The target is a cupin type-2 domain-containing protein from Alistipes sp.: MERTKAYKYLALASGFRNAKAEPFEVTVEPNDQPIHLNTHPDQEFNLVLVGSLQLQIAGNDIILNEGDSIYFDASKPHGMKALNNKNVKFLAIII

The starting binder is an antibody Fv: VH: EVQLVESGGGLVQPGGSLRLSCAASGFTFTDFDMHWVRQAPGKGLEWVASIDPDDDSTSYADSVKGRFTISADTSKNTAYLQMNSLRAEDTAVYYCARGGPGYPPVGNSLAYWGQGTLVTVSS VL: DIQMTQSPSSLSASVGDRVTITCRASQSRVRYVAWYQQKPGKAPKLLIYSTISLQSGVPSRFSGSRSGTDFTLTISSLQPEDFATYYCQQEKDEPWTFGQGTKVEIK

Structure prediction before any mutation:
Amino acid sequence: MERTKAYKYLALASGFRNAKAEPFEVTVEPNDQPIHLNTHPDQEFNLVLVGSLQLQIAGNDIILNEGDSIYFDASKPHGMKALNNKNVKFLAIII
Amino acid sequence: EVQLVESGGGLVQPGGSLRLSCAASGFTFTDFDMHWVRQAPGKGLEWVASIDPDDDSTSYADSVKGRFTISADTSKNTAYLQMNSLRAEDTAVYYCARGGPGYPPVGNSLAYWGQGTLVTVSS
Amino acid sequence: DIQMTQSPSSLSASVGDRVTITCRASQSRVRYVAWYQQKPGKAPKLLIYSTISLQSGVPSRFSGSRSGTDFTLTISSLQPEDFATYYCQQEKDEPWTFGQGTKVEIK
């Protein structure tokens, strides 16, 4: 399981060798910090499971509610934040 | 301005002990993992240990398990490396470094480093 | 443990040359690497994280890329201050492992 201070996450397929897609369950807690933007290779699919997510991607600001999804080029600057002072949980798949 | 300042290095005989300190400033100490990375003279970089100051969870390289203990004192914004049962192969410059605030697909990189402190293990 | 095999071990190049350093991961689950520059007597300095992301304050002549398990650091136009040793680090799993280093010498 990989861990970072900004997010809590669980690798959902860590037992499958040489997976082409890497699925995570991600939980973001509310905080008062500015959104931290990152870039990395690959594409990313997100599906919100619980709560609401603010996604900044390539200079756009997008709100995702439960059941909403997005697919984007992760090499563009992107970052995420929980909305409404509640945890958000989403499925992230890196391809 | 993030600053990391190591201290505590020196000359020690095999079997001896040293405690290294890494004084941190310019950031919220409990928000980031702290790492020790060493470099033997003329050699590459070797990760040694890490600690999450928020919950005191720790990890160690196999080469130091059972001999080295990493710890953190959040009241002093300081990480420590207690090195016991030192061997000649532990001779190195020891750096402390701060891990970045990762994002799930990005993993862990070391954005800030101290100047290093030299540990020499010799008779 | 994940091994990072770096090549070449050293190279000599002229100011203005395009320089390429490669790091191969022993496991395909490694998606991302960091790159560090180290000058004699100094601590390593982060150049690239997450394979492609340029650290703040690092000149844009540095770039990173991935092809399969091969990760590349490119210096598009080598400058005199780029004389240093470069290390890759895999960002997948503990123990956090580094390549053995590449010494870049300016002719």

Heavy-chain residues carry H:, light-chain residues carry L:, and target residues have no prefix. Numbering is sequential along each chain. All structures and binding effects here come from computation rather than measurement.

The site spans strands and their flanking loops. CDR-H3 meets strand residues including Tyr7, Tyr9, Glu44 and Ile94, while the other heavy-chain loops reach Arg3 and Lys5. The light chain covers the Thr39 to Asp42 loop and Glu22. Each mutant is compared with the baseline, the best design so far.

## Mutant 1

The predicted affinity with H:Asp31 to Trp about equals that of the baseline. In CDR-H1, Asp only grazes Lys5, whereas the broad indole packs against Lys5 and Gln33. Other contacts form too, but H:Asp33 loses its salt bridge to Arg3, perhaps offsetting the gains. The baseline stays.

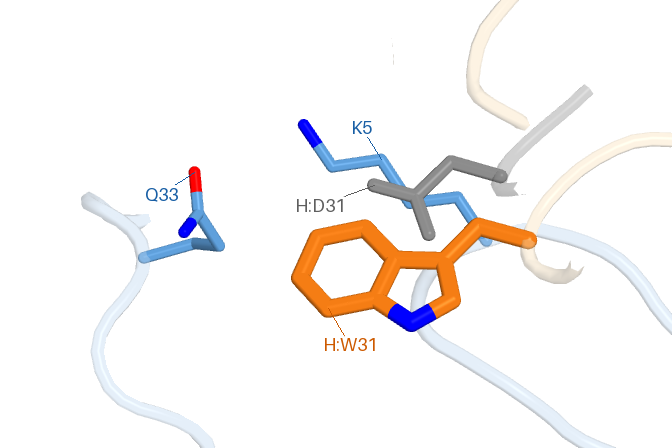
H:Asp31 to Trp beside Lys5 and Gln33, with the old side chain gray, the new one orange and target residues blue. These views use one predicted model apiece and draw its polar contacts as dashes; a bond that most other predictions lack is treated as absent in the text.

## Mutant 2

With L:Arg31 to Gly, computed affinity holds roughly steady. This CDR-L1 arginine forms salt bridges with Glu22 and Asp42 and hydrogen-bonds to the Lys20 backbone; Gly makes no lasting contact. The pose shifts, however, and new contacts with Thr4, Ala19 and Pro41 may compensate. Arg is retained.

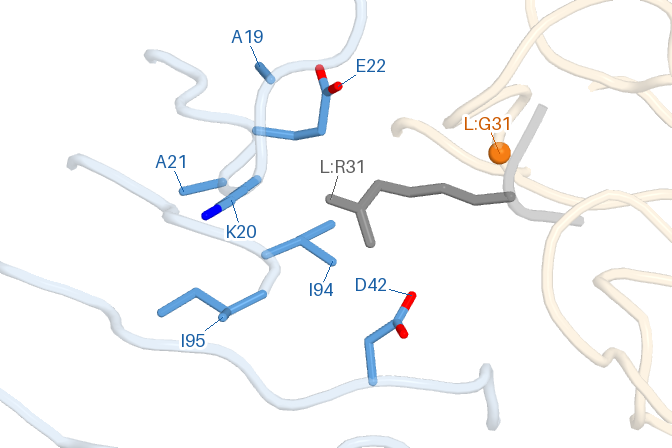
L:Arg31 to Gly near Lys20, Glu22 and Asp42.

## Mutant 3

H:Asp52 to Pro is predicted to be about neutral for binding. Pro gives up this CDR-H2 residue's salt bridges to Arg3 and Lys5, and the H:Asp33 bridge to Arg3 also goes. Such charge pairs may be worth little when they compete with water. The baseline is unchanged.

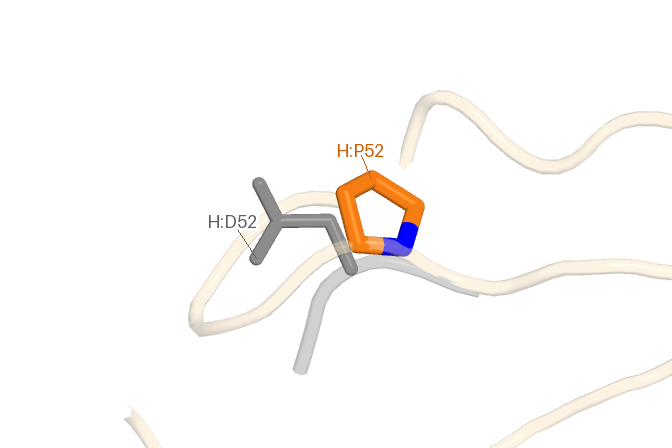
H:Asp52 to Pro, with the old binder laid onto the new pose and no target residue close enough to draw.

## Mutant 4

According to the structural model, L:Ile52 to Ala decreases binding. From CDR-L2, Ile packs against Thr39, His40, Pro41 and Ser75. The mutant cannot be placed reliably, so its contacts are unknown, but a lone methyl group probably covers too little of this surface. Ile stays.

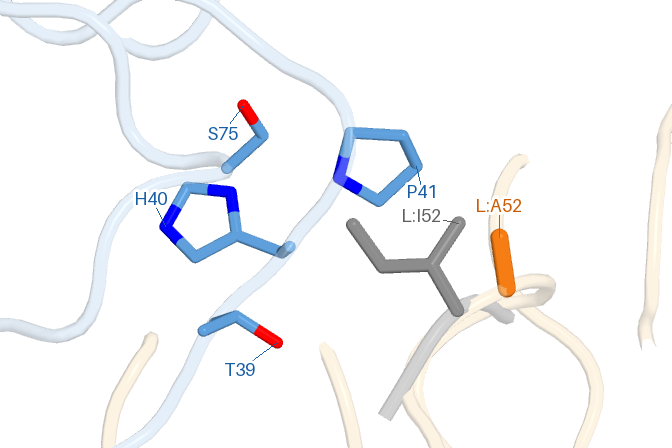
L:Ile52 to Ala beside Thr39, His40, Pro41 and Ser75.

## Mutant 5

The predicted affinity conferred by H:Phe32 to Leu, H:Asp52 to Leu, L:Thr51 to Ser and L:Ser53 to Arg trails the baseline's by far. In the baseline, H:Phe32 brushes Lys5, H:Asp52 pairs with Arg3 and Lys5, L:Thr51 rests on Pro41, and L:Ser53 hydrogen-bonds to Thr39. A long Arg might not fit where Ser does, but no dependable pose emerges and no substitution can be singled out. All are dropped.

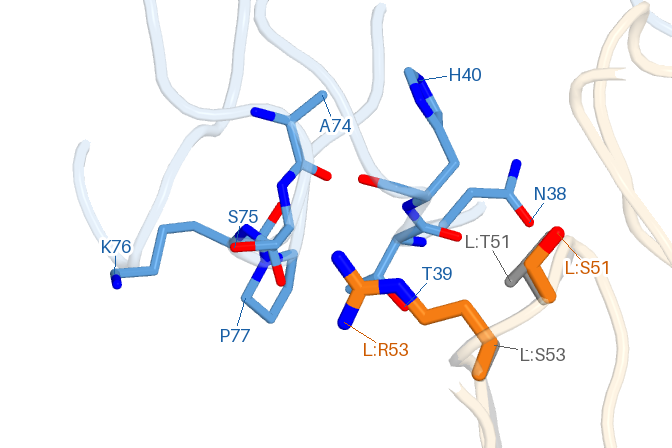
L:Ser53 to Arg and L:Thr51 to Ser, laid onto the earlier pose near Asn38, Thr39, His40 and Ser75.

## Mutant 6

As a result of H:Asp54 to Gly, H:Pro101 to Glu, H:Pro104 to Thr and H:Val106 to Leu, predicted affinity increases. H:54 goes from grazing Lys5 to making no steady contact; the other changes lie in CDR-H3.

H:Pro101 only skims the target, whereas Glu packs on His36 and hydrogen-bonds to Asn38 through its own backbone. H:Thr104 trades proline's packing on Tyr7 and Tyr9 for a backbone hydrogen bond to Tyr9 and packing on Asn38. Replacing proline frees a backbone NH, which may help at both positions. The longer H:Leu106 reaches Glu22, Phe24 and Ile94, where Val touched His40.

The H:Asp33–Arg3 and H:Asp52–Lys5 salt bridges are lost. Credit belongs to the substitutions as a set, and this mutant becomes the baseline.

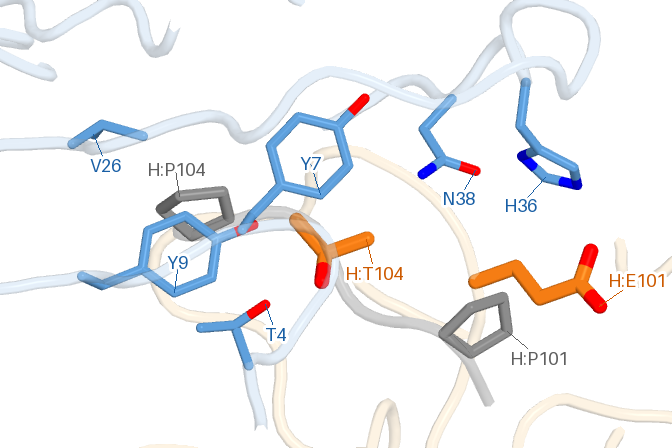
H:Pro104 to Thr and H:Pro101 to Glu among Tyr7, Tyr9, His36 and Asn38.

## Mutant 7

H:Tyr103 to Phe is roughly neutral for modelled binding. This CDR-H3 tyrosine sits among Tyr7, Tyr9, Val26, Glu44, His78, Met80 and Phe90 and hydrogen-bonds to Glu44. Phe loses that bond and some packing, and H:Thr104 loses its bond to Tyr9. The ring still meets Tyr7, Tyr9, Val26 and Met80, suggesting that it matters more than the hydroxyl. Tyr is kept.

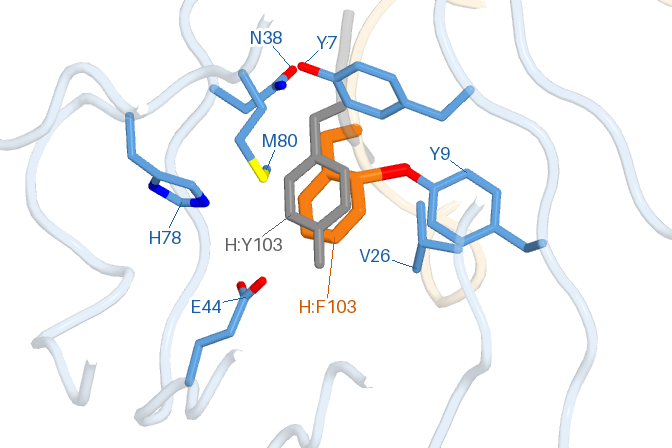
H:Tyr103 to Phe among Tyr7, Tyr9, Val26, Glu44 and Met80.

## Mutant 8

In the structural model, H:Asp31 to Trp increases binding on the current baseline. Asp makes only glancing contact with Thr4, Lys5 and Ala6, while Trp packs against Arg3, Thr4 and Gln33, and H:Asp52 regains its salt bridge to Lys5. The same substitution was neutral in mutant 1, so its value appears to depend on how the rest of the binder seats the ring. It is carried forward.

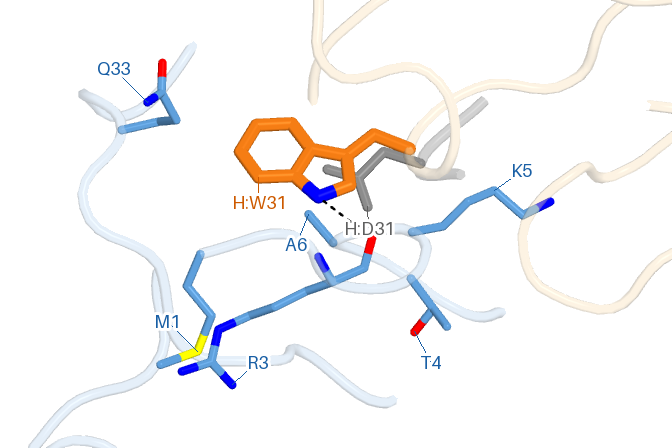
H:Asp31 to Trp beside Arg3, Thr4, Lys5 and Gln33.

## Mutant 9

With H:Gly102 to Ile, H:Pro105 to Val, L:Tyr49 to Phe and L:Ser53 to Asn, expected affinity falls far short of the baseline's. H:Gly102 lies close to Tyr7, Tyr9, His36 and Asn38, and H:Pro105 packs on Tyr9, Phe24 and Ile94. L:Tyr49 and L:Ser53 hydrogen-bond to Asn38 and Thr39, respectively. Crowding in CDR-H3 or lost hydroxyl bonds could be responsible, but the pose is too uncertain to tell. None is adopted.

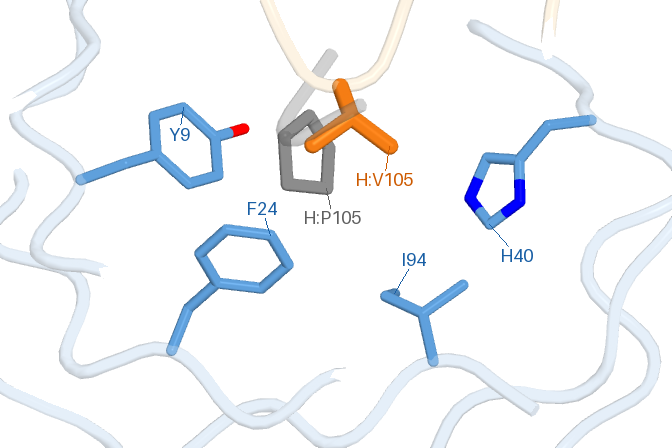
H:Pro105 to Val near Tyr9, Phe24, His40 and Ile94.

## Mutant 10

As a result of L:Ser50 to Leu, computed affinity decreases. In CDR-L2, Ser packs on His40, and Leu adds contact with Asn38. Yet H:Glu101 and H:Thr104 lose their hold on Asn38, and H:Tyr103 its packing on Tyr9. The extra bulk seems to displace CDR-H3, so Ser stays.

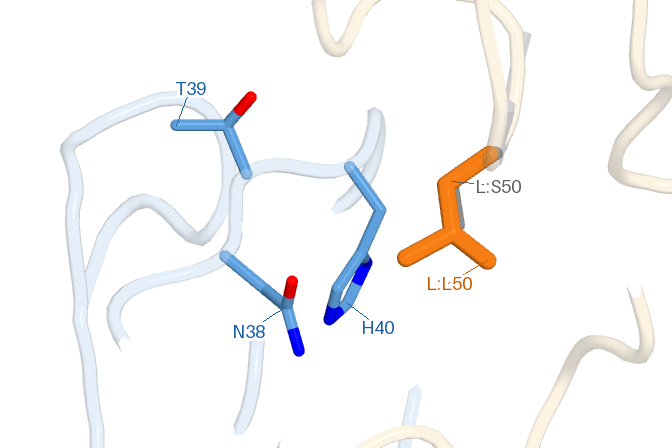
L:Ser50 to Leu beside Asn38, Thr39 and His40.

## Mutant 11

H:Pro105 to Ile is predicted to be strongly unfavorable for binding. Ile keeps proline's packing on Tyr9 and Phe24 but misses Ile94. H:Tyr103 also loses packing on Val26 and Glu44, and H:Glu101 its backbone bond to Asn38. Proline's ring probably holds CDR-H3 in a shape that serves these neighbours, and it is retained.

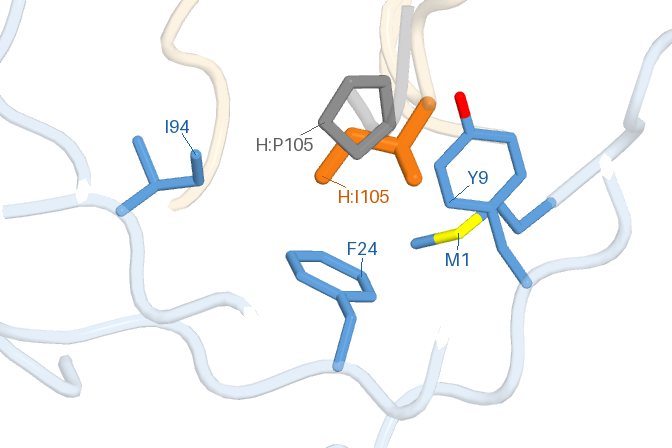
H:Pro105 to Ile near Tyr9, Phe24 and Ile94.

## Mutant 12

According to the model, L:Lys92 to Arg increases binding. Both side chains form a salt bridge from CDR-L3 to Glu22, so the contacts alone do not explain the gain. Arginine's flat guanidinium group may engage the carboxylate with better geometry. This mutant becomes the baseline.

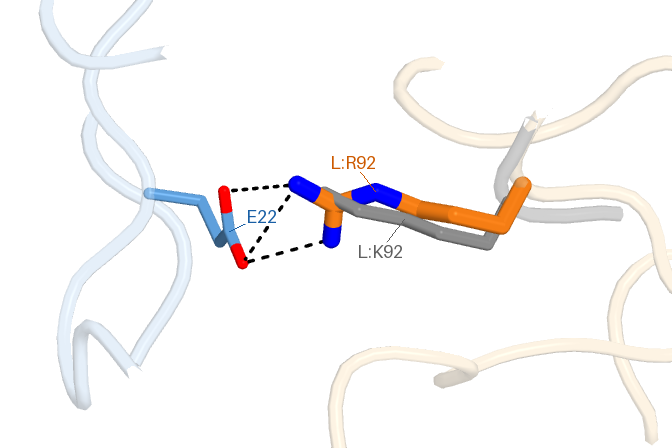
L:Lys92 to Arg beside Glu22.

## Mutant 13

The modelled affinity conferred by L:Tyr49 to Trp is far below that of the baseline. This framework tyrosine both packs on and hydrogen-bonds to Asn38; Trp packs on His36 and Asn38 but loses the bond. Although H:Pro105 gains contact with Phe24, H:Glu101 loses its backbone bond to Asn38, and H:Thr30 and H:Trp31 let go of Arg3. The larger ring may disturb the heavy chain's seating. Tyr stays.

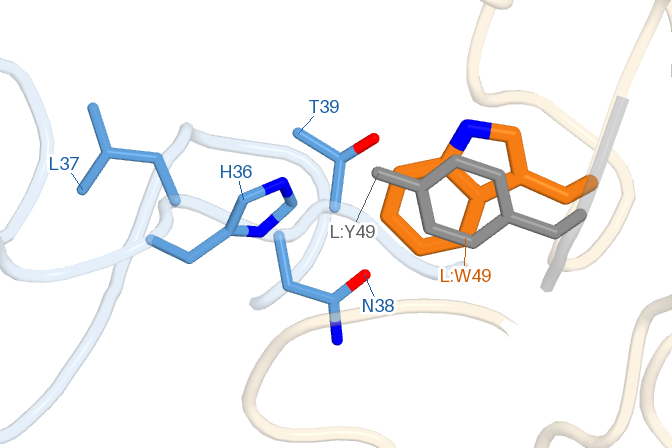
L:Tyr49 to Trp beside His36, Leu37, Asn38 and Thr39.

## Mutant 14

With H:Thr30 to Ser, predicted affinity essentially holds. Either residue hydrogen-bonds from CDR-H1 to the Arg3 backbone, so threonine's methyl group seems dispensable. The baseline keeps Thr.

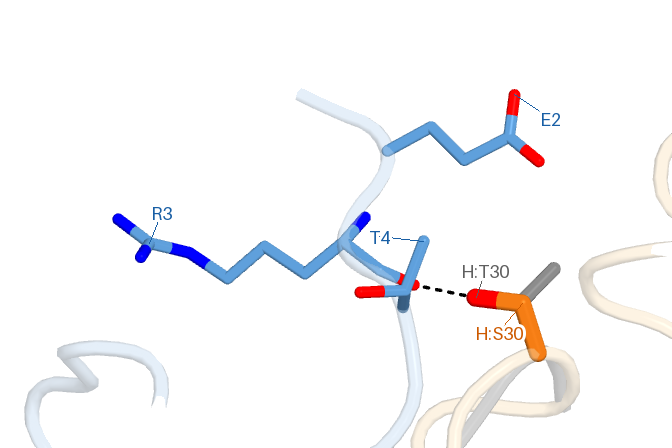
H:Thr30 to Ser near Glu2, Arg3 and Thr4.

## Mutant 15

Together, H:Asp52 to Glu, H:Pro105 to Val, H:Leu106 to Lys and L:Thr51 to Pro are highly unfavorable for computed binding. In the baseline, H:Asp52 pairs with Lys5, H:Pro105 packs on Tyr9, His40 and Ile94, H:Leu106 on Glu22, Phe24 and Ile94, and L:Thr51 on Pro41. Losing the CDR-H3 proline or placing a charge against Phe24 and Ile94 could hurt, but without a trustworthy pose the cause remains open. The baseline stands.

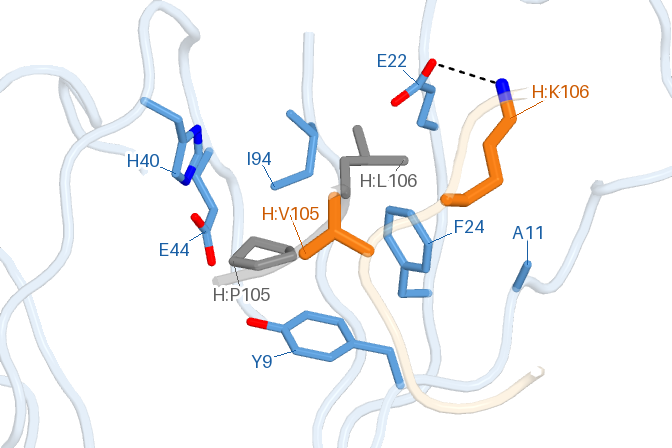
H:Pro105 to Val and H:Leu106 to Lys near Tyr9, Glu22, Phe24 and Ile94.

## The final design

The best design overall is mutant 12: VH: EVQLVESGGGLVQPGGSLRLSCAASGFTFTWFDMHWVRQAPGKGLEWVASIDPGDDSTSYADSVKGRFTISADTSKNTAYLQMNSLRAEDTAVYYCARGGEGYTPLGNSLAYWGQGTLVTVSS VL: DIQMTQSPSSLSASVGDRVTITCRASQSRVRYVAWYQQKPGKAPKLLIYSTISLQSGVPSRFSGSRSGTDFTLTISSLQPEDFATYYCQQERDEPWTFGQGTKVEIK

It carries H:Asp31 to Trp, H:Asp54 to Gly, H:Pro101 to Glu, H:Pro104 to Thr, H:Val106 to Leu and L:Lys92 to Arg. Its interface is modelled with confidence, and it is predicted to bind far better than the start.

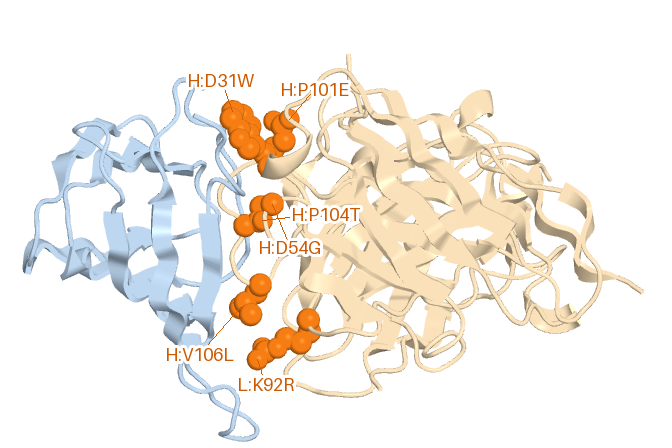
The final complex, with the target pale blue, the binder pale orange and side chains that differ from the start as orange spheres.

## What this target wants

The predictions favor an interface built around CDR-H3, with an aromatic ring at H:103 among Tyr7, Tyr9, Val26 and Met80, and proline at H:105. H:Glu101, H:Thr104 and H:Leu106 are supported as a group with H:Gly54, supplying backbone hydrogen bonds and packing toward Phe24 and Ile94.

Along the Asn38 to Pro41 loop, they favor Tyr at L:49, a small residue at L:50 and a sizeable hydrophobic one at L:52. At the edges, Arg at L:92 suits Glu22, Trp at H:31 helps once the remodelled CDR-H3 is present, and either Ser or Thr serves at H:30. The salt bridges of H:Asp52 and L:Arg31 appear dispensable, at least in the starting design.

The predictions argue against trimming L:Ile52, replacing H:Pro105 or adding bulk beside Asn38. Each single substitution that breaks the backbone bond from H:Glu101 to Asn38 lowers predicted affinity, even when it adds packing of its own.